Substitutions in a minibinder against an Acidithiobacillus conserved domain protein

A tryptophan on one of the target's helices was the most distinctive residue of this site, which also included a histidine, a lysine, an arginine and several small nonpolar side chains. The target was a conserved domain protein from Acidithiobacillus, and the binder was a minibinder of 93 residues. All structures and binding outcomes here came from computation, and none was measured.

Target sequence: MPTLDNPAIRTPTAAMLAGVTTRSILRWIEDGTMTGEQCAGRRGATDVVWKVALDSLKGRIPLTLDEQIVQHIIHADEGDPAAKNALGLSFYAAGQYSIAAGWFEAAARQGHVDAMDWLGNCYLKGQGVSRDKALGLKWLSEAAAHGHAVAQHRVDALLPG

Starting binder sequence: SSKKEQIEVLKKLIKLFEEAVEELEKRNIEKTEEIIKEIKEEVKKLNDSYRKIKRKANSAVKLFKPDSEESILSNKELFKDFVEMIKERLKKD

Folding the sequences together gives this model.
């Protein structure tokens, strides 16, 4: 049973936290390695989704969880791009760049401007992603177009003259 | 100023920015602000040969805003990027 003390999250969120595929999450539920439950989706009983008990996932998350991070996980699972960016920062600060870049991308695709800057930085430096200067510049330019001053600084540093 | 004097300014800027990163990691904001004041004065000594570096240094310190964990991380990354830029320039000079 999901509770505030042991929240349950959807398999895509679980996969992103553990740095694996949703297929891996589902396989672990099926073989009993991880605790999961089927829940009705937003469209009722015919729209079934899997949820994972966070406590059973914790050992596979390469980040020490505190109450604040757990709240960010819950809100990110609910679709909040600010919470997704906050998770990206927590993983980034912990040196988990691949997982961090995934969270920044999820937030950036929802229009979160700070996440665009961080994701662009990840591509410029090859942190958690293959280094890609063109893609990094594209994300930084989009952040700069929304008034992000640090992203504008990074764009200016990359352009000739 | 001579090219030799300009190189010494660049070396001092590396040291100051590296010290600023260290103090930011410790969350010593007051000390970091003191270092930034020294950076601003040192940047004024750069001549037109280093115009791009001068602009980037001034921009990096202008963007200094240690009001959240996100901004502290962002400021540290900017300062580190600037240090690497100067080090690459010094290899060519």
């Amino acid at each position: 049973m999901p509770t505030l003390d042991n929240p349950a999250i959807r398999t895509p969120t679980a996969a992103m936290l553990a740095g694996v595929t949703t297929r891996s999450i589902l396989r672990w539920i099926e073989d009993g390695t991880m605790t999961g439950e089927q829940c009705a989706g937003r469209r009722g009983a015919t729209d079934v989704v899997w949820k994972v008990a966070l406590d059973s996932l914790k050992g596979r998350i390469p980040l020490t969880l505190d109450e604040q991070i757990v709240q960010h996980i819950i809100h990110a699972d609910e679709g909040d791009p600010a919470a997704k960016n906050a998770l990206g920062l927590s993983f980034y600060a912990a040196g988990q760049y691949s997982i961090a870049a995934g969270w920044f991308e999820a937030a950036a695709r929802q229009g979160h401007v700070d996440a665009m800057d961080w994701l662009g930085n990840c591509y410029l430096k090859g942190q958690g992603v293959s280094r890609d200067k063109a893609l990094g510049l594209k994300w930084l330019s989009e952040a700069a177009a929304h008034g992000h001053a640090v992203a504008q600084h990074r764009v200016d540093a990359l352009l000739p003259g | 100023s001579s090219k030799k004097e300009q190189i010494e300014v660049l070396k001092k800027l590396i040291k100051l920015f590296e010290e600023a990163v260290e103090e930011l990691e410790k969350r010593n904001i007051e000390k970091t602000e003191e270092i930034i004041k020294e950076i601003k004065e040192e940047v004024k000594k750069l001549n037109d040969s280093y115009r791009k570096i001068k602009r980037k240094a001034n921009s990096a310190v202008k963007l200094f805003k240690p009001d959240s964990e996100e901004s502290i991380l962002s400021n540290k990354e900017l300062f580190k990027d600037f240090v690497e830029m100067i080090k690459e320039r010094l290899k060519k000079d």

In the starting model, binder helix 3 lay along the target from Ala149 to Ala157, passing His153. Binder helix 4 crossed the target's Trp118 and reached its Lys125 and Arg154. Each variant was made from the incumbent, the best design up to that point, and compared with it.

The first variant was E70Y, in helix 4. The binder's Glu70 had hydrogen-bonded to target Asn85 and Trp118 and rested against Leu89 and the similarly charged Asp114. The variant was predicted to be a far weaker binder than the incumbent. It could not be placed reliably on the target, but losing the glutamate's hydrogen bonds plausibly cost more than was gained by removing its charge from beside Asp114.

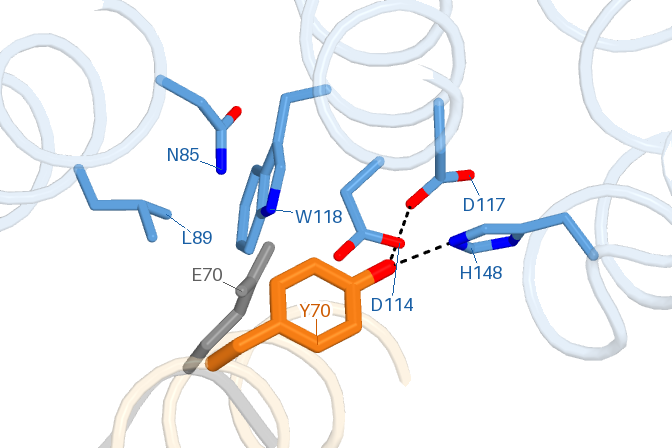
E70Y, with the old side chain in gray, the new one in orange and target residues, including Asn85, Leu89, Asp114 and Trp118, in blue. Only one of the repeated predictions is pictured each time, with dashes for its possible hydrogen bonds; the text counts only contacts that most of the models share.

E70H replaced the same glutamate, the partner of target Asn85 and Trp118, with a smaller, polar ring. The binder ended up with much worse predicted binding and no dependable pose. Histidine can form hydrogen bonds, but it probably could not reproduce the reach and geometry of the carboxylate.

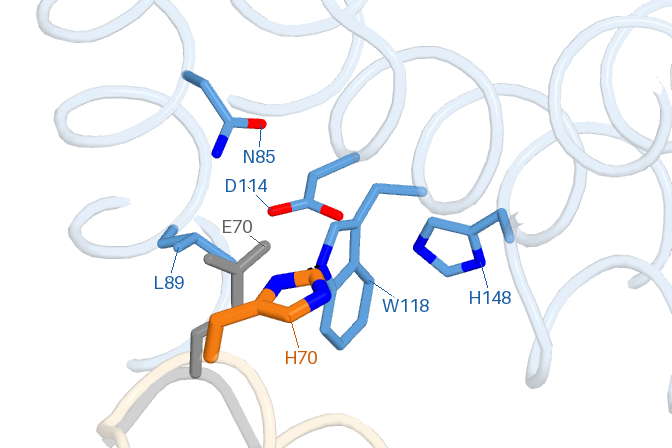
E70H beside target Asn85, Leu89, Asp114, Trp118 and His148.

E77Y and D81Q together changed two acidic residues of helix 4. Both had formed salt bridges with target Lys125, and Asp81 also paired with target Arg154. The pair appeared to disfavor binding strongly in the prediction, and the binder's position was uncertain. Loss of charge pairing was a likely cause, although the two substitutions could not be judged separately.

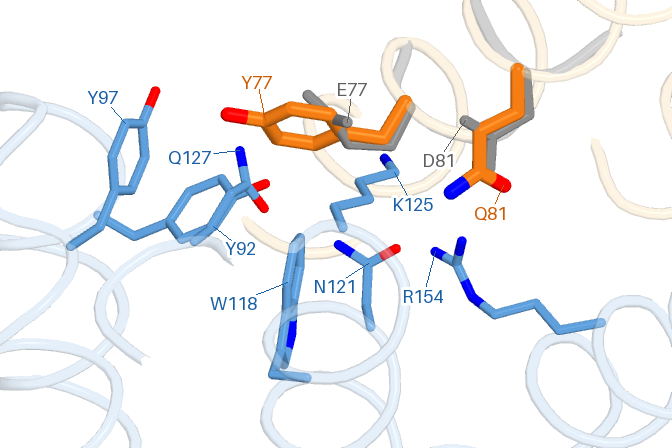
E77Y and D81Q laid onto the earlier design's pose, near target Tyr92, Trp118, Lys125 and Arg154.

A60Y put a tyrosine in helix 3, where the binder's Ala60 had only grazed target His153. With it, the binder was predicted to hold the target far less firmly. No trustworthy pose emerged, and one possibility was that the ring needed more room than this position offered.

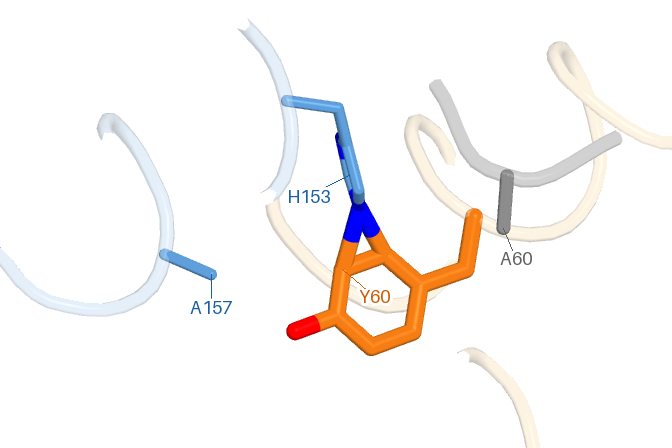
A60Y with target His153 and Ala157.

L63V and L78E altered two binder leucines that met the same target helix. Leu63 had contacted Ala149, Val150 and His153, and Leu78 had contacted Val150, His153 and Arg154. In this variant the computed hold on the target was much weaker, with no reliable arrangement to inspect. Shortening one leucine and putting a charge in place of the other could each have disturbed the nonpolar contact.

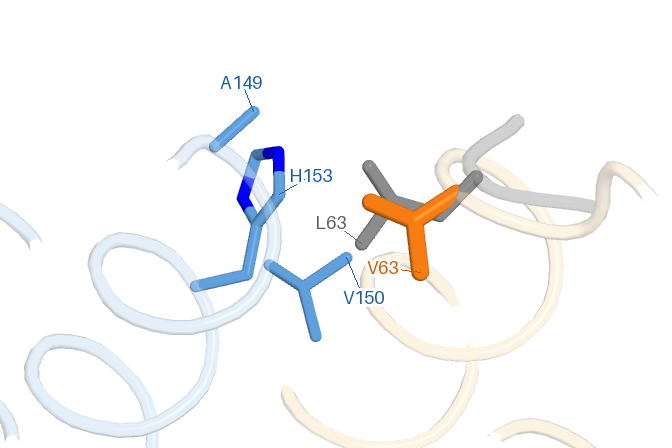
L63V with target Ala149, Val150 and His153.

L78A changed only the leucine lying against target Val150, His153 and Arg154. Carrying it, the modelled complex appeared far less stable than the incumbent, and its geometry was unresolved. Since alanine added neither charge nor bulk, the result suggested that the leucine's nonpolar surface was itself needed.

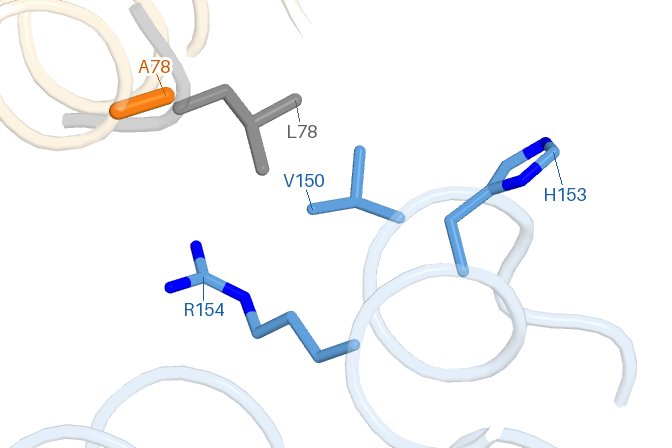
L78A with target Val150, His153 and Arg154.

D81K reversed the charge of the binder aspartate that bridged target Lys125 and Arg154. This variant was expected to be a much weaker binder than the incumbent. Its contacts could not be read with confidence, but a lysine facing two basic residues would probably have turned attraction into repulsion.

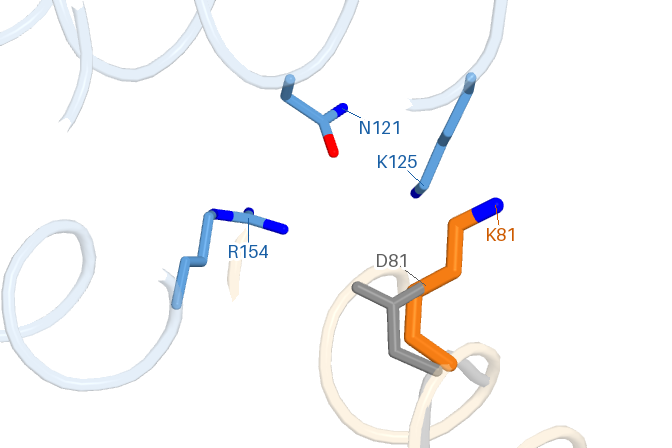
D81K laid onto the earlier design's pose, near target Asn121, Lys125 and Arg154.

E70Y was next combined with K92E. The binder's Glu70 had bonded to target Asn85 and Trp118, whereas its Lys92, near the end of helix 4, had no lasting contact with the target. The binder ended up binding far worse in the prediction, again without a credible pose. The outcome resembled that of E70Y alone, so K92E offered no evident compensation.

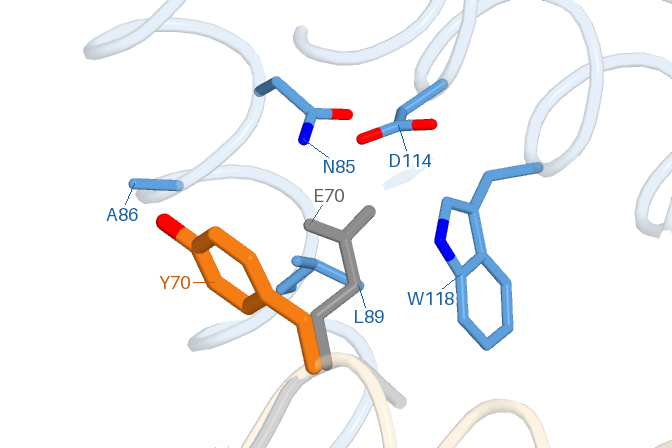
E70Y among target Asn85, Ala86, Leu89, Asp114 and Trp118.

E70Y was also combined with K56L. Besides exchanging the glutamate at target Asn85 and Trp118, this replaced a helix 3 lysine that had leaned on target Ala157. Taken together, the substitutions appeared to favor predicted binding, and the variant became the incumbent. Leu56 lay against target His153, Asp156 and Ala157, while Tyr70 kept only the contact with Leu89. The binder's Lys52 gained a hydrogen bond to the Ala157 backbone and its Leu73 reached target Tyr92, though its Ser74 left Trp118. Because E70Y alone had fared so poorly, the gain pointed to Leu56, whose branched nonpolar side chain probably fitted the target helix better than lysine did.

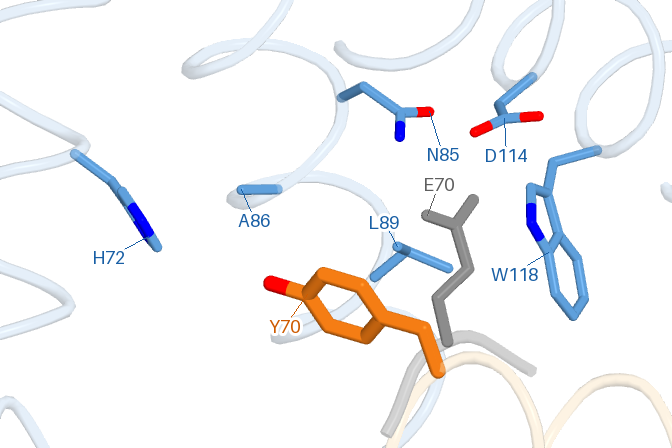
E70Y with target His72, Asn85, Leu89, Asp114 and Trp118.

E77W replaced a binder glutamate that, in the new incumbent, touched target Tyr92 and Trp118 and formed a salt bridge with Lys125. With it, the modelled binder held the target much less firmly. Trp77 contacted Tyr92, Trp118 and Asn121 and hydrogen-bonded to Tyr92, but the salt bridge was gone and the binder's Leu73 lost Tyr92. The added aromatic surface apparently did not make up for the charge pair.

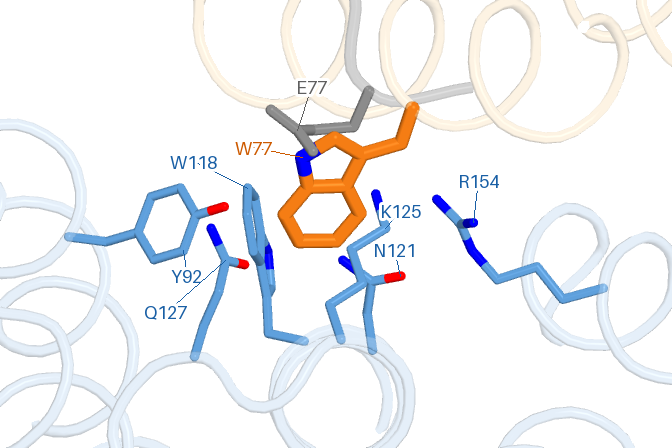
E77W near target Tyr92, Trp118, Asn121 and Lys125.

L73W enlarged the helix 4 leucine that sat against target Tyr92 and Trp118. In this variant the predicted hold on the target was far weaker. Trp73 kept both neighbors and added target Ala93, so the contacts did not explain the result. The large ring may have been awkward to accommodate.

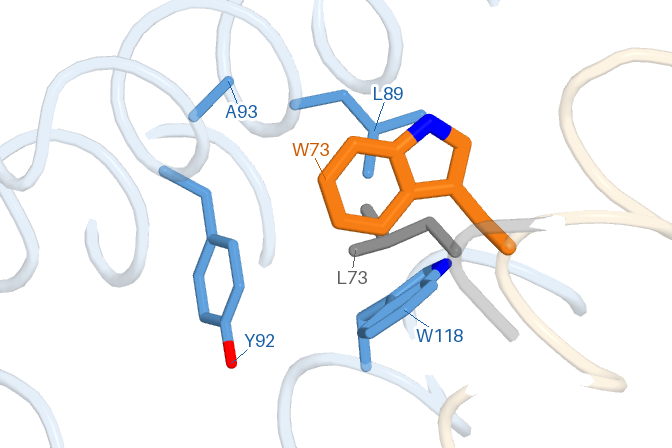
L73W with target Leu89, Tyr92, Ala93 and Trp118.

Y70E put the original glutamate back in place of a tyrosine that touched only target Leu89. Carrying it, the complex was computed to be more stable, and it became the incumbent, now differing from the start by K56L alone. Glu70 recovered its hydrogen bonds to target Asn85 and Trp118, and the binder's Ser74 returned to Trp118. These contacts seemed to outweigh the nearby charge of target Asp114. The tyrosine had evidently been a cost that Leu56 masked.

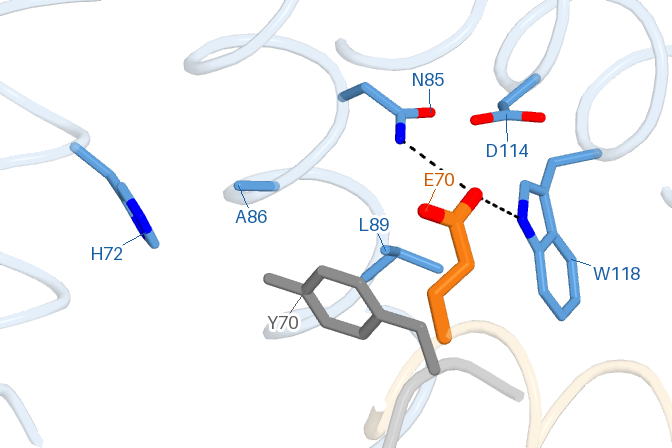
Y70E with target Asn85, Leu89, Asp114 and Trp118.

L56N and E70Y then changed both binder positions, removing the leucine against target His153 and Ala157 and the glutamate bonded to Asn85 and Trp118. In the prediction, the combination appeared to disfavor binding. Asn56 made only glancing contact, Tyr70 met only Leu89, and the binder's Lys52 and Ser74 lost target Gly161 and Trp118, respectively. Tyrosine had already fared worse than glutamate in this background, so the asparagine's share remained unclear.

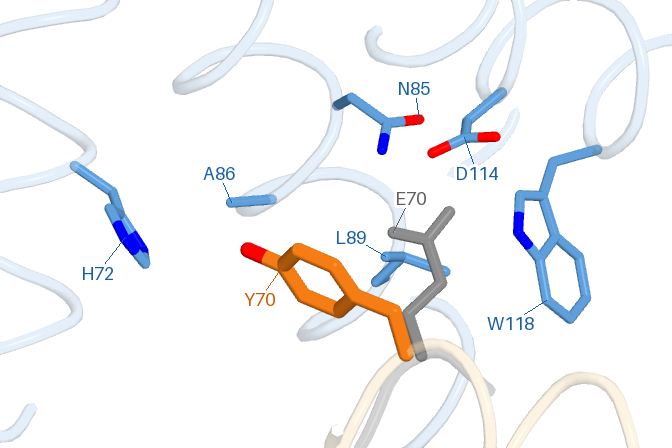
E70Y beside target His72, Asn85, Ala86, Leu89, Asp114 and Trp118.

E70M set a flexible, uncharged side chain where the glutamate had bonded to target Asn85 and Trp118. With it, the binder was expected to hold the target less firmly. Met70 retained only target Leu89, and the binder's Ser74 again parted from Trp118. As with tyrosine, nonpolar contact seemed a poor exchange for the hydrogen bonds.

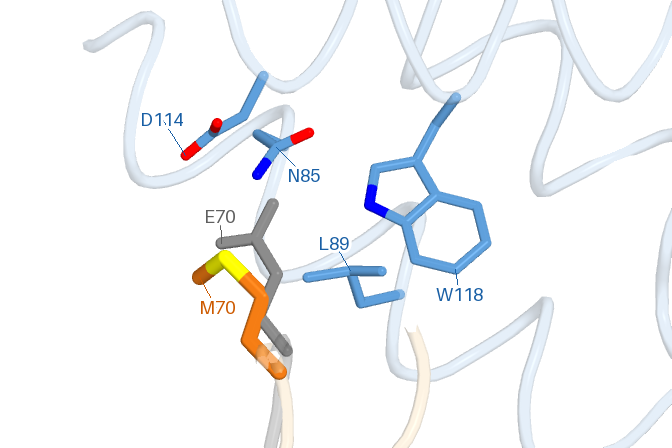
E70M with target Asn85, Leu89, Asp114 and Trp118.

A60V added two methyl groups to the helix 3 alanine that brushed target His153. In this variant the computed hold on the target was stronger, and A60V joined K56L in the incumbent. Val60 still made only marginal contact with His153, so the contacts gave no clear explanation. Valine may have filled a little space where tyrosine had been too large.

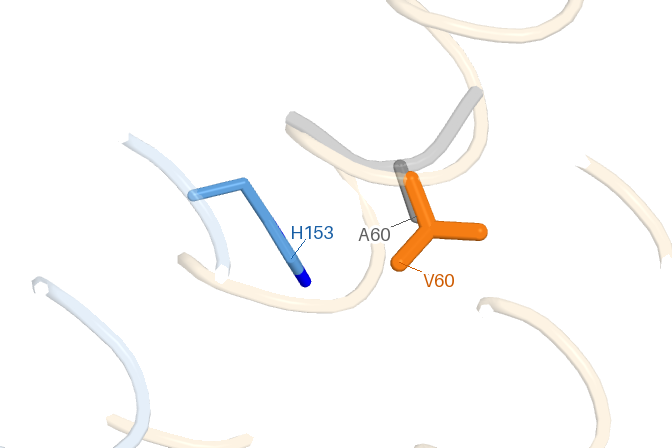
A60V beside target His153.

L63F introduced an aromatic ring at the binder leucine covering target Ala149, Val150 and His153. Carrying it, the predicted complex appeared much less stable than the incumbent. Phe63 met the same residues and the binder's Lys52 gained contact with Ala157, but its Arg55 lost a hydrogen bond to the target's Gly161 backbone, and its Glu70 lost Asn85 and Asp114. The ring may have nudged the helices enough to disturb distant contacts.

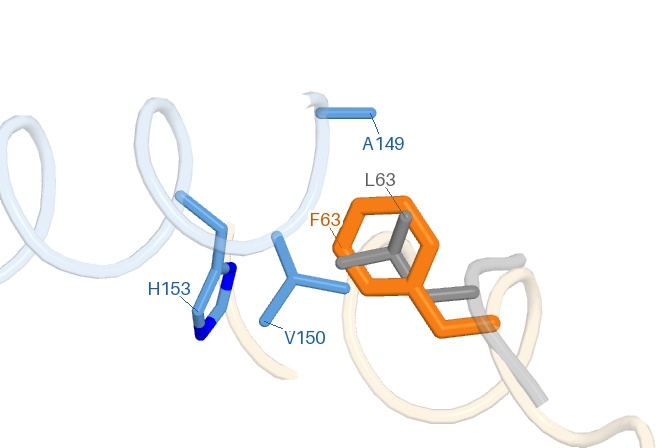
L63F with target Ala149, Val150 and His153.

K52Y and E77V changed one residue on each contacting helix. The binder's Lys52 had hydrogen-bonded to the backbone of target Ala157 and Leu159 and touched Gly161, while its Glu77 had bonded to Tyr92, touched Trp118 and paired with Lys125. The variant was predicted to be a far weaker binder than the incumbent. The pose shifted, leaving Tyr52 against Ala157 and Val77 against Leu89, Tyr92 and Trp118. The binder's Ser59 and Glu69 gained contacts, while its Arg55, Leu56 and Leu63 lost some. Removing polar anchors probably let the binder slide, though neither substitution could be blamed separately.

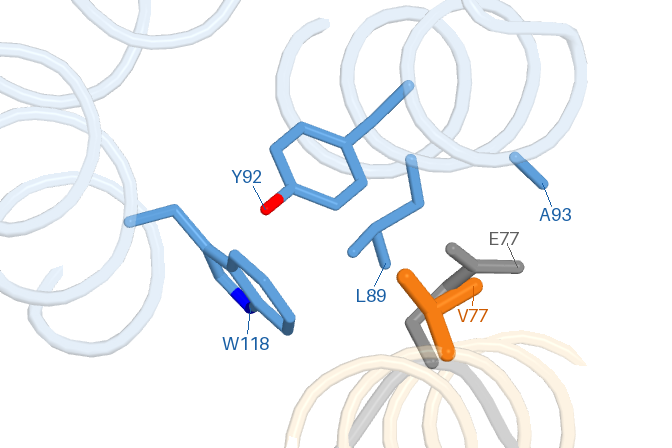
E77V with the old binder laid onto the new pose, near target Leu89, Tyr92, Ala93 and Trp118.

The best design overall carried K56L and A60V. It had a confidently modelled interface and was predicted to bind far better than the starting design.

Final binder sequence: SSKKEQIEVLKKLIKLFEEAVEELEKRNIEKTEEIIKEIKEEVKKLNDSYRKIKRLANSVVKLFKPDSEESILSNKELFKDFVEMIKERLKKD

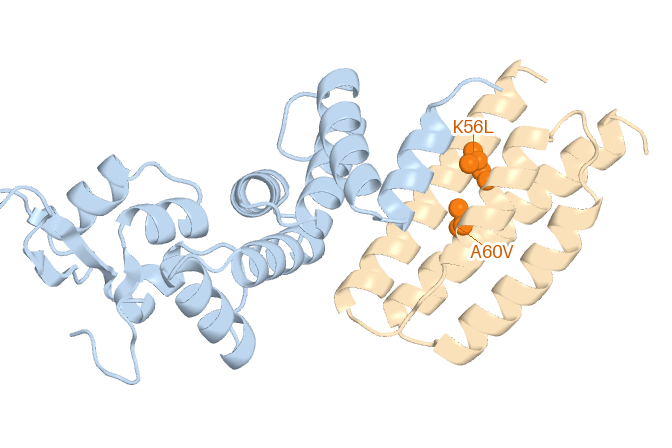
The whole final complex, with the target in pale blue, the binder in pale orange and the side chains changed by K56L and A60V as orange spheres.

The predictions favored a binder that covered the target helix around His153 with medium-sized aliphatic side chains: leucines at binder positions 56, 63 and 78, and valine at the marginal position 60. Nearby, the binder's Ser59 hydrogen-bonded to His153, and its Lys52 and Arg55 bonded to the backbone at the target's C-terminal end, though none of these three was tested alone. Around target Trp118, the preference was for leucine at position 73 and for glutamate at 70, which could accept hydrogen bonds from Asn85 and Trp118. Target Lys125 and Arg154 were best matched by the acidic Glu77 and Asp81.

The changes to avoid, according to the predictions, were aromatic rings at binder positions 60, 63, 70, 73 and 77, trimming Leu78, and removing or reversing the charges of the three interface acids. Modest nonpolar changes on helix 3 were favored, and the best result kept the existing hydrogen bonds and salt bridges in place.